The target is a DUF1830 domain-containing protein from Gloeothece, possibly just one domain of it.

Target sequence: MTQIFSPPGTDTSQQILCCYCNDTEQTIIARITNLNQRDCERVIFPKECFFFNVPPDAKLEIYRQSIIGVIEDVIPCVELQTS

Starting nanobody, numbered sequentially along the chain: QVKLEESGGGLVQAGGSLRLSCAASERTSDDELYAWFRQAPGAEREFVAVINWRSGNTYYADSVKGRFTISRDNAKVTVYLQMNNLKREDTAVYFCAVALEGIASTREEDWDYWGQGTQVTVSS

Here is the predicted structure of the unmutated complex.
Amino acid sequence: MTQIFSPPGTDTSQQILCCYCNDTEQTIIARITNLNQRDCERVIFPKECFFFNVPPDAKLEIYRQSIIGVIEDVIPCVELQTS
Amino acid sequence: QVKLEESGGGLVQAGGSLRLSCAASERTSDDELYAWFRQAPGAEREFVAVINWRSGNTYYADSVKGRFTISRDNAKVTVYLQMNNLKREDTAVYFCAVALEGIASTREEDWDYWGQGTQVTVSS
Repeated sequence: MTQIFSPPGTDTSQQILCCYCNDTEQTIIARITNLNQRDCERVIFPKECFFFNVPPDAKLEIYRQSIIGVIEDVIPCVELQTS
Repeated sequence: QVKLEESGGGLVQAGGSLRLSCAASERTSDDELYAWFRQAPGAEREFVAVINWRSGNTYYADSVKGRFTISRDNAKVTVYLQMNNLKREDTAVYFCAVALEGIASTREEDWDYWGQGTQVTVSS
């Protein structure tokens, strides 16, 4: 019977440290989406890097400050994991 | 409030090594990020390295990769910066910082608490 729905990322002991660097000349906005932190947004200035701890199933949404609401990239955070 | 106290700075010859320590008065969670920044005379603080307390994962500025190592000691609630093969351009005041919510950046404004700094001087 029982299909156990076991969402990944609910165990805070499994968070990963990620880094995203804005290599552009424009300010970007990064938004973290995950099981319980969908509202975490940060402005990333040109040539600066953003550090964040998230569950492995989280995603990072990238968009330009000047084009609010248009998502330019969605990146699985495991691809941004540091060592 | 977390209090940070750096130590271990000093005068060292180029090519030499130093280890800096940053003692924290307490930790509020395992998700804290700790970093080292440095500030040369007349310059803004620049990012050096970051460590996640829980995982021990790290990230380094390109200028120090392969020469500097950030680490932590749970029992002493202390973060370290091992600096090897020091160069004249590494001369700066080195600062320890903490971000309590595990979210920060290479910008100094995104860190919650700072230590007083410790001077590192690399002579030729």

The structures and all effects on binding are a prediction model's estimates, presumably reasonable but never measured.

Q: In the binder's CDR3, Ile103 rests against the target's Cys40, Arg42 and Phe50. What does I103L do?

A: The prediction is about level, so the starting design remains the reference. Leucine keeps Cys40 and Phe50 and trades Arg42 for Phe52. This largely hydrophobic patch seems to accept either shape.

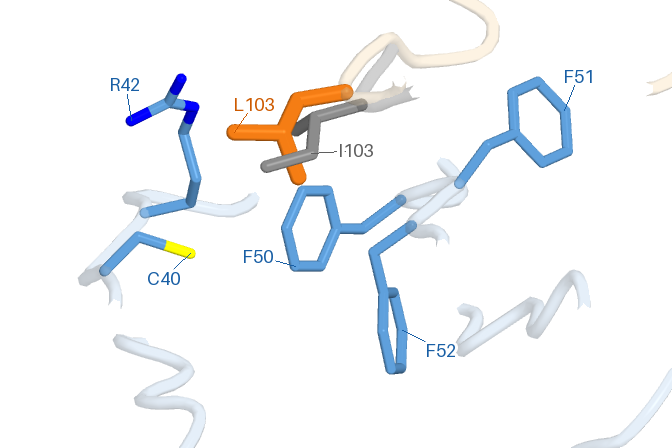
I103L beside the target's Cys40, Arg42, Phe50 and Phe52, with the old side chain gray, the new one orange and target residues blue. Throughout, dashed lines are the polar contacts of just the one model drawn; the text counts only contacts that most of the models share.

Q: The binder's Tyr59, in CDR2, lies against the target's Cys19, Phe51 and Thr82, while its Ala104, in CDR3, forms a backbone-to-backbone hydrogen bond with Phe51. How do Y59V and A104N fare together?

A: They come out far behind in the prediction, with no reliable placement of the binder. Valine may be too short to replace the ring, or asparagine may crowd the paired backbones.

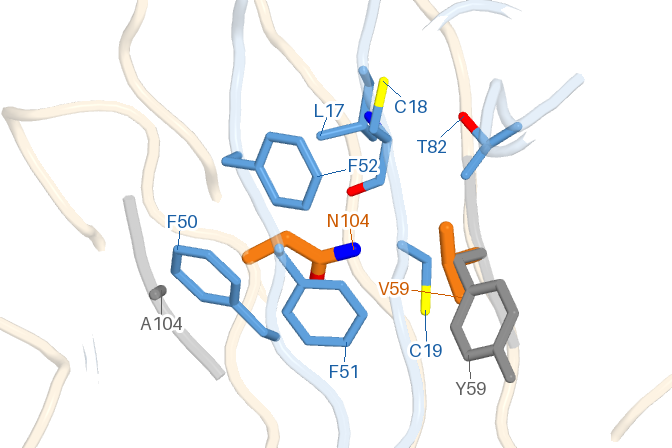
Y59V and A104N overlaid on the reference pose, near the target's Cys19, Phe51 and Thr82.

Q: Ser55 in the binder's CDR2 has no lasting contact with the target. What happens with S55G?

A: It is expected to enhance affinity, and this design becomes the reference. Glycine makes no steady contact either, so the interface offers no explanation. Its backbone freedom may help the loop turn.

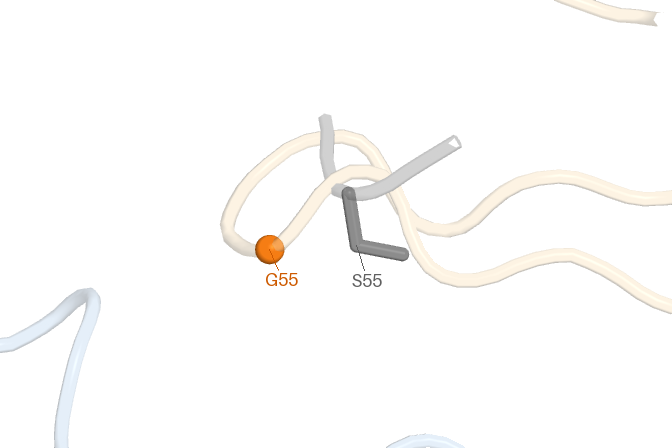
S55G, with no target residue close enough to draw.

Q: The binder's Gly102, in CDR3, hydrogen-bonds to the backbone of the target's Asn53. What is the effect of adding a methyl group with G102A?

A: The variant comes out behind in the prediction and is dropped. The bond survives, so the cost presumably lies in a tight fit or a backbone shape that suits glycine.

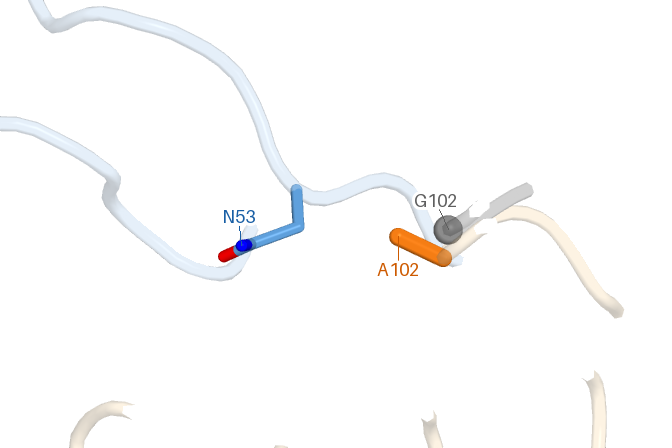
G102A beside the target's Asn53.

Q: In the binder's CDR2, Val50 touches the target's Phe51, and Asn52 touches the target's Leu17 and hydrogen-bonds to its Asn53. The binder's Ser105, in CDR3, only grazes target residues Cys49, Phe50 and Phe51. What about V50L, N52D and S105T?

A: Expected affinity hardly moves, and the reference stays. Leucine adds contact with Leu17 and threonine settles against Phe50, while aspartate keeps Leu17 but loses the hydrogen bond. Gains and losses may cancel.

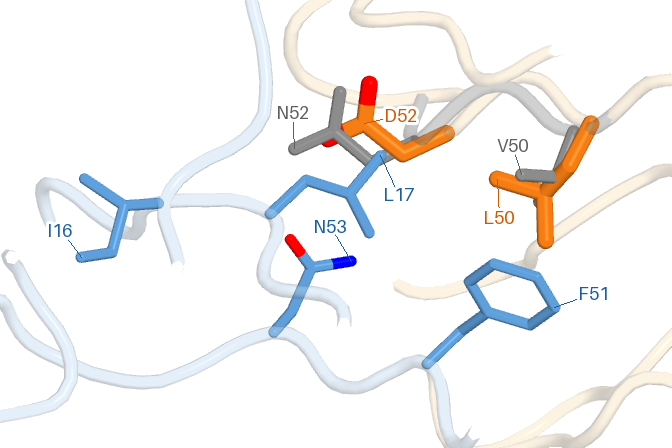
N52D and V50L near the target's Leu17, Phe51 and Asn53.

Q: The binder's Ala104 pairs its backbone with that of the target's Phe51. How does A104I do on its own?

A: It is expected to reduce affinity sharply, and the model finds no dependable pose. Isoleucine could in principle form the same backbone bond, so the likely obstacle is its bulk, close against the target's strand.

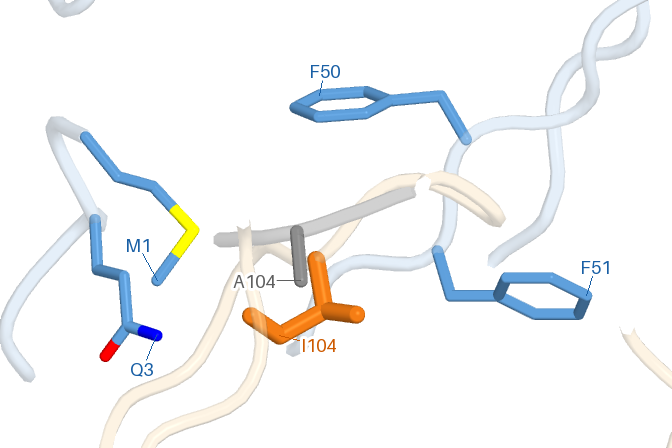
A104I near the target's Phe50 and Phe51.

Q: In the binder's CDR2, Asn57 touches the target's Leu17, and Thr58 brushes Leu17, Thr82 and Ser83. Its Ala104 bonds to the target's Phe51 backbone. Where do N57Y, T58N and A104V lead?

A: The design falls far behind in the prediction and has no trustworthy pose. Valine branches next to the backbone as isoleucine does, which could be enough to explain this. The CDR2 changes cannot be judged separately.

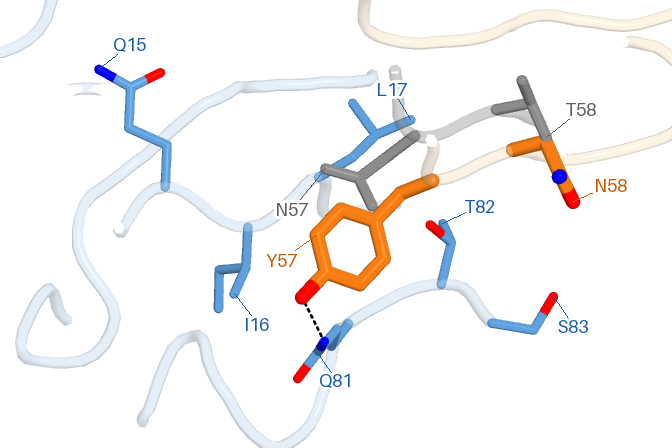
N57Y and T58N near the target's Leu17, Thr82 and Ser83.

Q: The binder's Ser105 makes only glancing contact with the target's Cys49, Phe50 and Phe51. What does S105I bring?

A: It draws level in the prediction and is not kept. Isoleucine packs against the target's Arg42 and Phe50. The binder's Arg107 gains a salt bridge to the target's Glu48 and a hydrogen bond to its Val43 backbone, but the binder's Thr106 loses its bond to Glu48, among other shifts. There seems to be room here, though filling it brings no net gain.

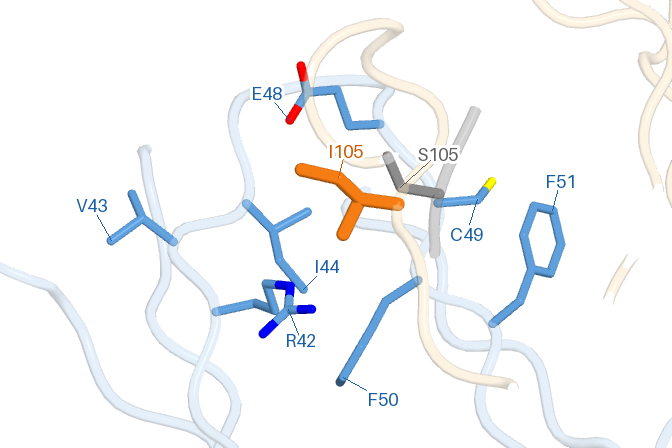
S105I near the target's Arg42, Glu48 and Phe50.

Q: The binder's Val50 touches the target's Phe51, and its Asn52 meets the target's Leu17 and Asn53. How do V50L and N52D fare without S105T?

A: Again, predicted affinity is about unchanged and the reference holds. Leucine adds Leu17, aspartate gives up the bond to Asn53, and the binder's Tyr59 slips off the target's Thr82. The similar outcome suggests that S105T matters little.

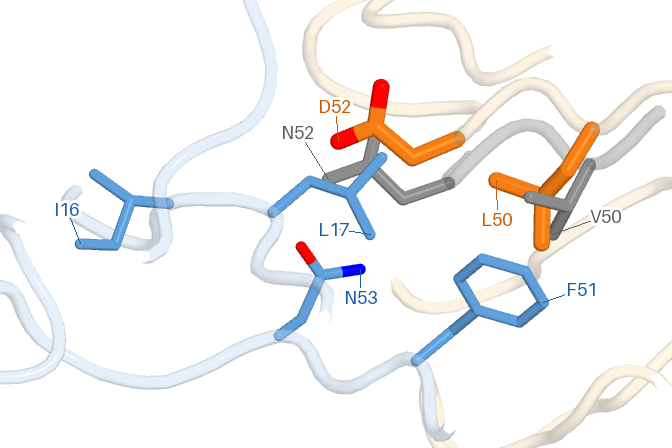
N52D and V50L beside the target's Leu17, Phe51 and Asn53.

Q: Along the binder's CDR3, Ala104 bonds to the target's Phe51, Ser105 skims that same strand, and Arg107 lies against the target's Phe45 and Glu48. What follows from A104S, S105F and R107A?

A: A large drop in affinity is expected. Serine retains the backbone bond, and phenylalanine reaches the target's Arg42, Ile44 and Phe50, but alanine at 107 loses Phe45. The binder's Ile103 also trades the target's Cys40 for Phe52, and its Thr106 loses the bond to Glu48. The added aromatic contact apparently cannot offset the disruption, which no single change can be blamed for.

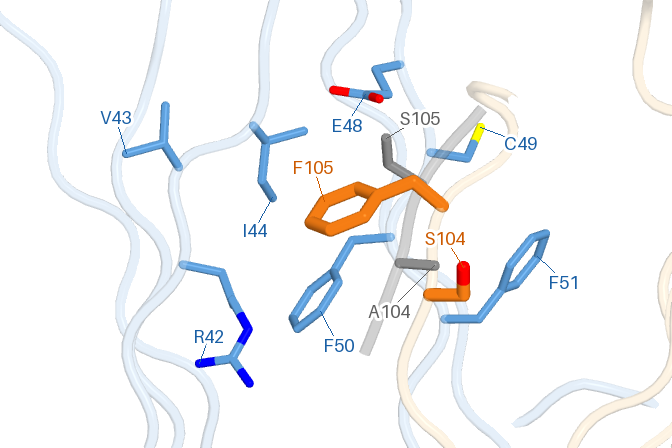
S105F and A104S near the target's Arg42, Ile44, Phe50 and Phe51.

Q: The binder's Leu33, in CDR1, touches the target's Leu17 and Phe51. Its Ile103 covers the target's Cys40, Arg42 and Phe50, and its Arg107 meets Phe45 and Glu48. What do L33K, I103A and R107H do?

A: They land far behind in the prediction, and the binder docks differently. Lysine now touches Phe45 and forms a salt bridge with Glu48, alanine loses Cys40, and histidine just brushes the target's Arg38 and Glu41. Placing a charge against hydrophobic residues while shrinking Ile103 plausibly undermines the original pose.

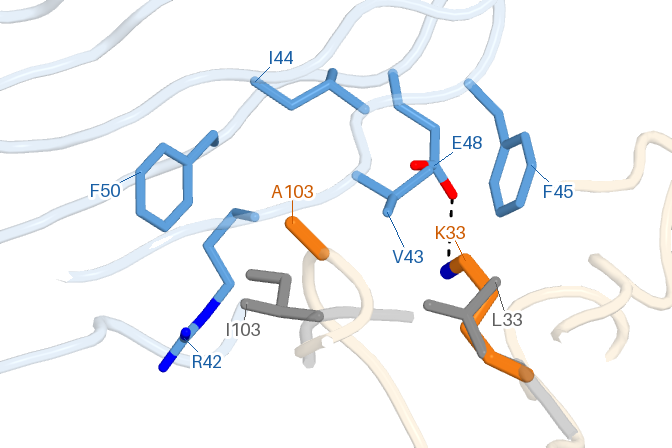
I103A and L33K, with the two binders superimposed, near the target's Arg42, Phe45, Glu48 and Phe50.

Q: The binder's Ala104 bonds to the target's Phe51 backbone, and its Ser105 lightly touches Cys49 through Phe51. What is the result of A104L with S105A?

A: The pair is expected to reduce affinity greatly, and no convincing pose emerges. Since position 105 tolerates other side chains, leucine at 104 is the likelier cause. Moving the branch farther from the backbone does not seem to help.

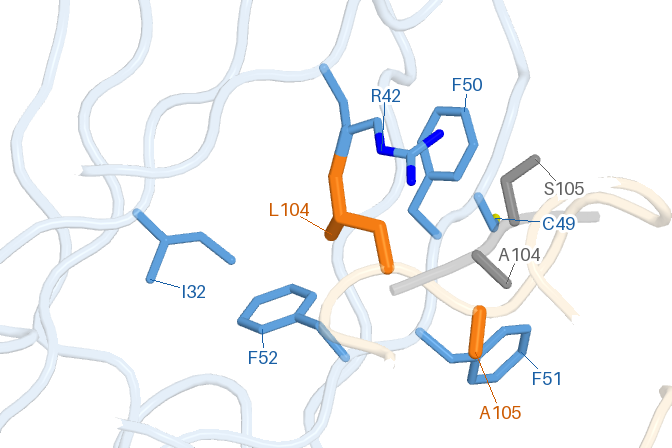
A104L and S105A near the target's Cys49, Phe50 and Phe51.

Q: The binder's Leu33 sits against the target's Leu17 and Phe51, and its Arg54, in CDR2, against the target's Asp11, Thr12 and Gln15. How do L33I and R54K compare?

A: This design comes out ahead in the prediction and becomes the reference, carrying S55G with it. Isoleucine shifts to the target's Asn53, and lysine only grazes the target's Ser13. These sparser contacts do not explain the gain, and either change could be responsible.

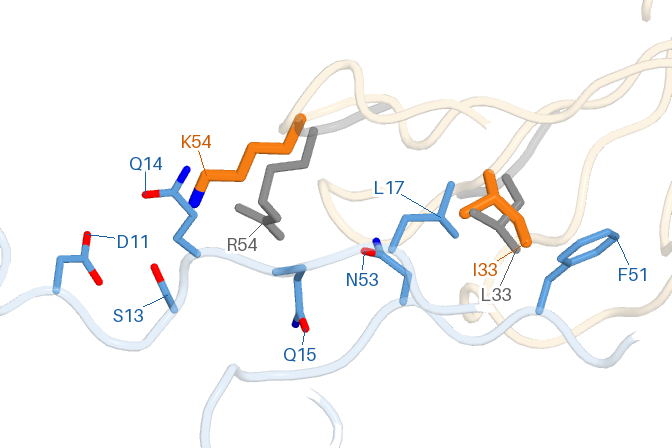
R54K and L33I near the target's Asp11, Ser13, Gln15, Leu17, Phe51 and Asn53.

Q: The binder's Asn57 touches the target's Leu17 and Ser83, its Thr58 has a backbone hydrogen bond with the target's Thr82, and its Ser105 skims Cys49 through Phe51. What about N57F, T58D and S105D?

A: The prediction puts them far behind, with the pose uncertain. A ring may not fit at 57, or the new negative charges may be costly to bury, particularly near the target's Phe50 and Glu48.

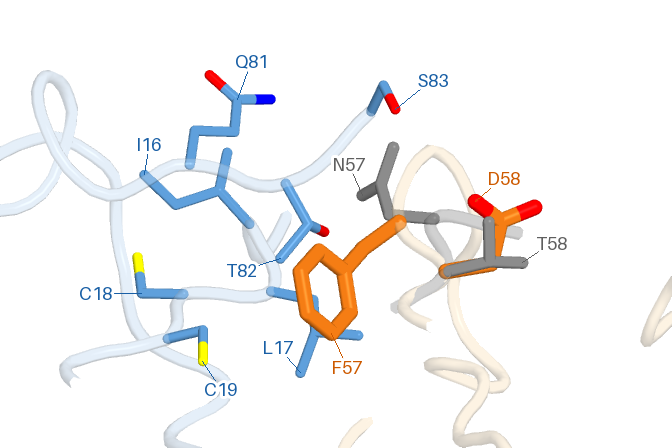
N57F and T58D overlaid on the reference pose, near the target's Leu17, Thr82 and Ser83.

Q: The binder's Asn57 meets the target's Leu17 and Ser83, its Ile103 spans the target's Cys40, Arg42, Phe50 and Phe52, and its Ala104 bonds to Phe51. How do N57S, I103G and A104L fare?

A: Affinity is expected to fall steeply, and the binder cannot be placed with confidence. Glycine removes a hydrophobic anchor while leucine probably crowds the adjoining position. The role of serine is unknown.

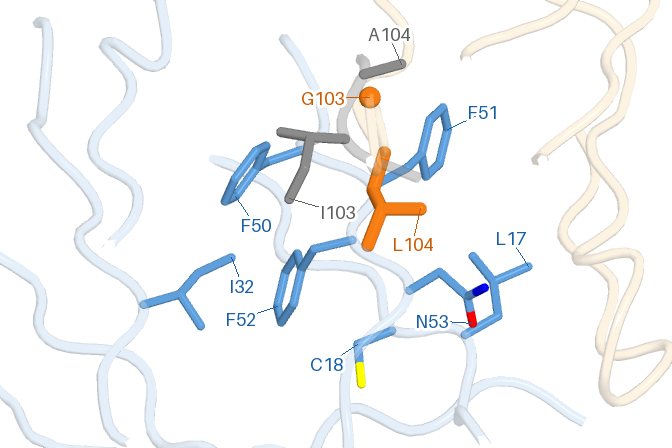
I103G and A104L overlaid on the reference pose, near the target's Phe50, Phe51 and Phe52.

Q: The binder's Glu26 in CDR1 and Glu108 in CDR3 have no steady target contact, and its Ile51 in CDR2 only brushes the target's Leu17. What do E26I, I51R and E108P do?

A: Together they are expected to enhance affinity, and all are kept in the new reference. Their own contacts stay as sparse as before, but the binder's Val50 now packs against Leu17 and its Asn57 hydrogen-bonds to that residue's backbone. The effect looks indirect, perhaps through loop shape or reduced negative charge.

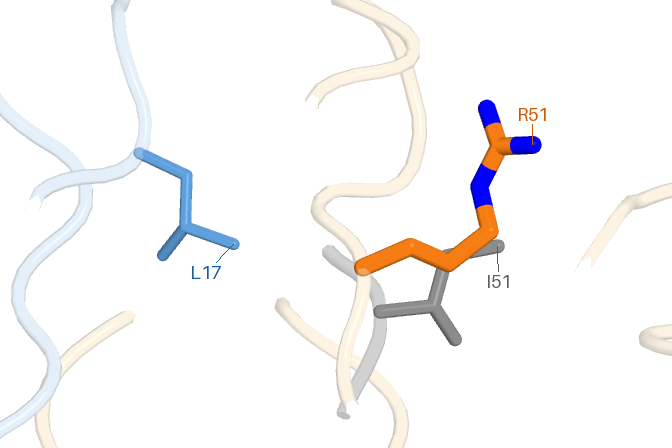
I51R near the target's Leu17.

Q: The binder's Asp31, in CDR1, hydrogen-bonds to the target's Gln15 and, through a backbone bond, to Asn53. Its Ala104 bonds to the target's Phe51, and its Ser105 grazes that strand. What comes of D31L, A104V and S105W?

A: The design comes out far behind in the prediction. Leucine loses the hydrogen bonds of Asp31. Valine keeps the backbone bond and tryptophan reaches the target's Arg42 and Phe50, but the binder's Ile103 leaves those residues for the target's Ile32, and its Trp111 loses Phe51. The added bulk probably displaces useful packing.

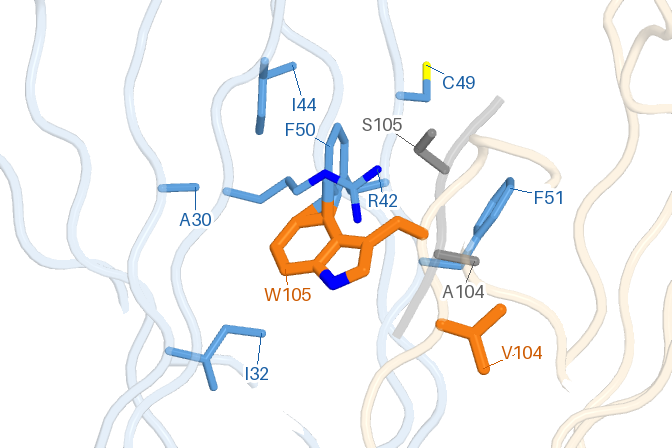
S105W and A104V near the target's Ile32, Arg42, Phe50 and Phe51.

The best design overall carries E26I, L33I, I51R, R54K, S55G and E108P. It comes out far ahead of the start in the prediction, with a confidently modelled interface.

Final sequence: QVKLEESGGGLVQAGGSLRLSCAASIRTSDDEIYAWFRQAPGAEREFVAVRNWKGGNTYYADSVKGRFTISRDNAKVTVYLQMNNLKREDTAVYFCAVALEGIASTRPEDWDYWGQGTQVTVSS

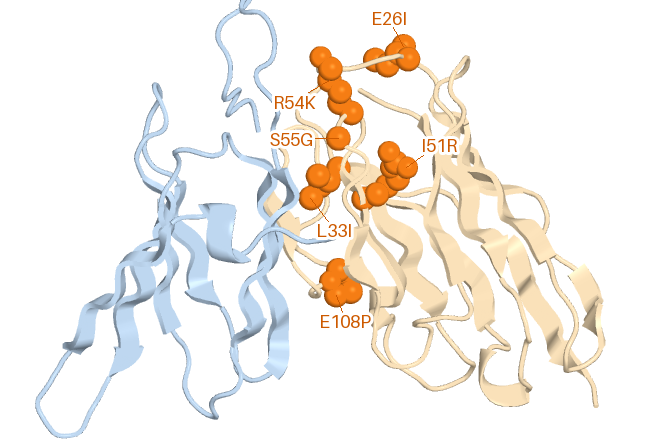
The final complex, with the target pale blue, the binder pale orange and side chains that differ from the start as orange spheres.

The predictions favor a binder whose CDR3 pairs with the target's strand from Cys49 to Asn53, through backbone bonds from Gly102, Ala104 and Thr106. Glycine is preferred to alanine at 102, and isoleucine or leucine at 103 covers the target's Cys40 and Phe50. Position 104 is best left as alanine: every design replacing it falls far behind, although only isoleucine is tested alone. Position 105 accepts serine, threonine or isoleucine, while Arg107 lies against the target's Phe45 and Glu48.

The target's Phe51 is the hydrophobic center, surrounded by the binder's framework Phe47 along with Val50, Tyr59, Thr106 and Trp111. The binder's Ile33 and Val50 cover the target's Leu17. Around them, the binder's polar Asp30, Asp31, Asn52, Asn57 and Thr58 hydrogen-bond to the target's Thr12, Gln15, Asn53, Leu17 and Thr82, respectively.

Above all, the predictions argue against bulk at 104. Shrinking 103, placing a charge at 33 and putting rings at 57 or 105 also look risky, though these appear only in combinations. The predicted gains come from leaving the CDR3 contact residues intact and adjusting the positions around them, often ones that scarcely touch the target.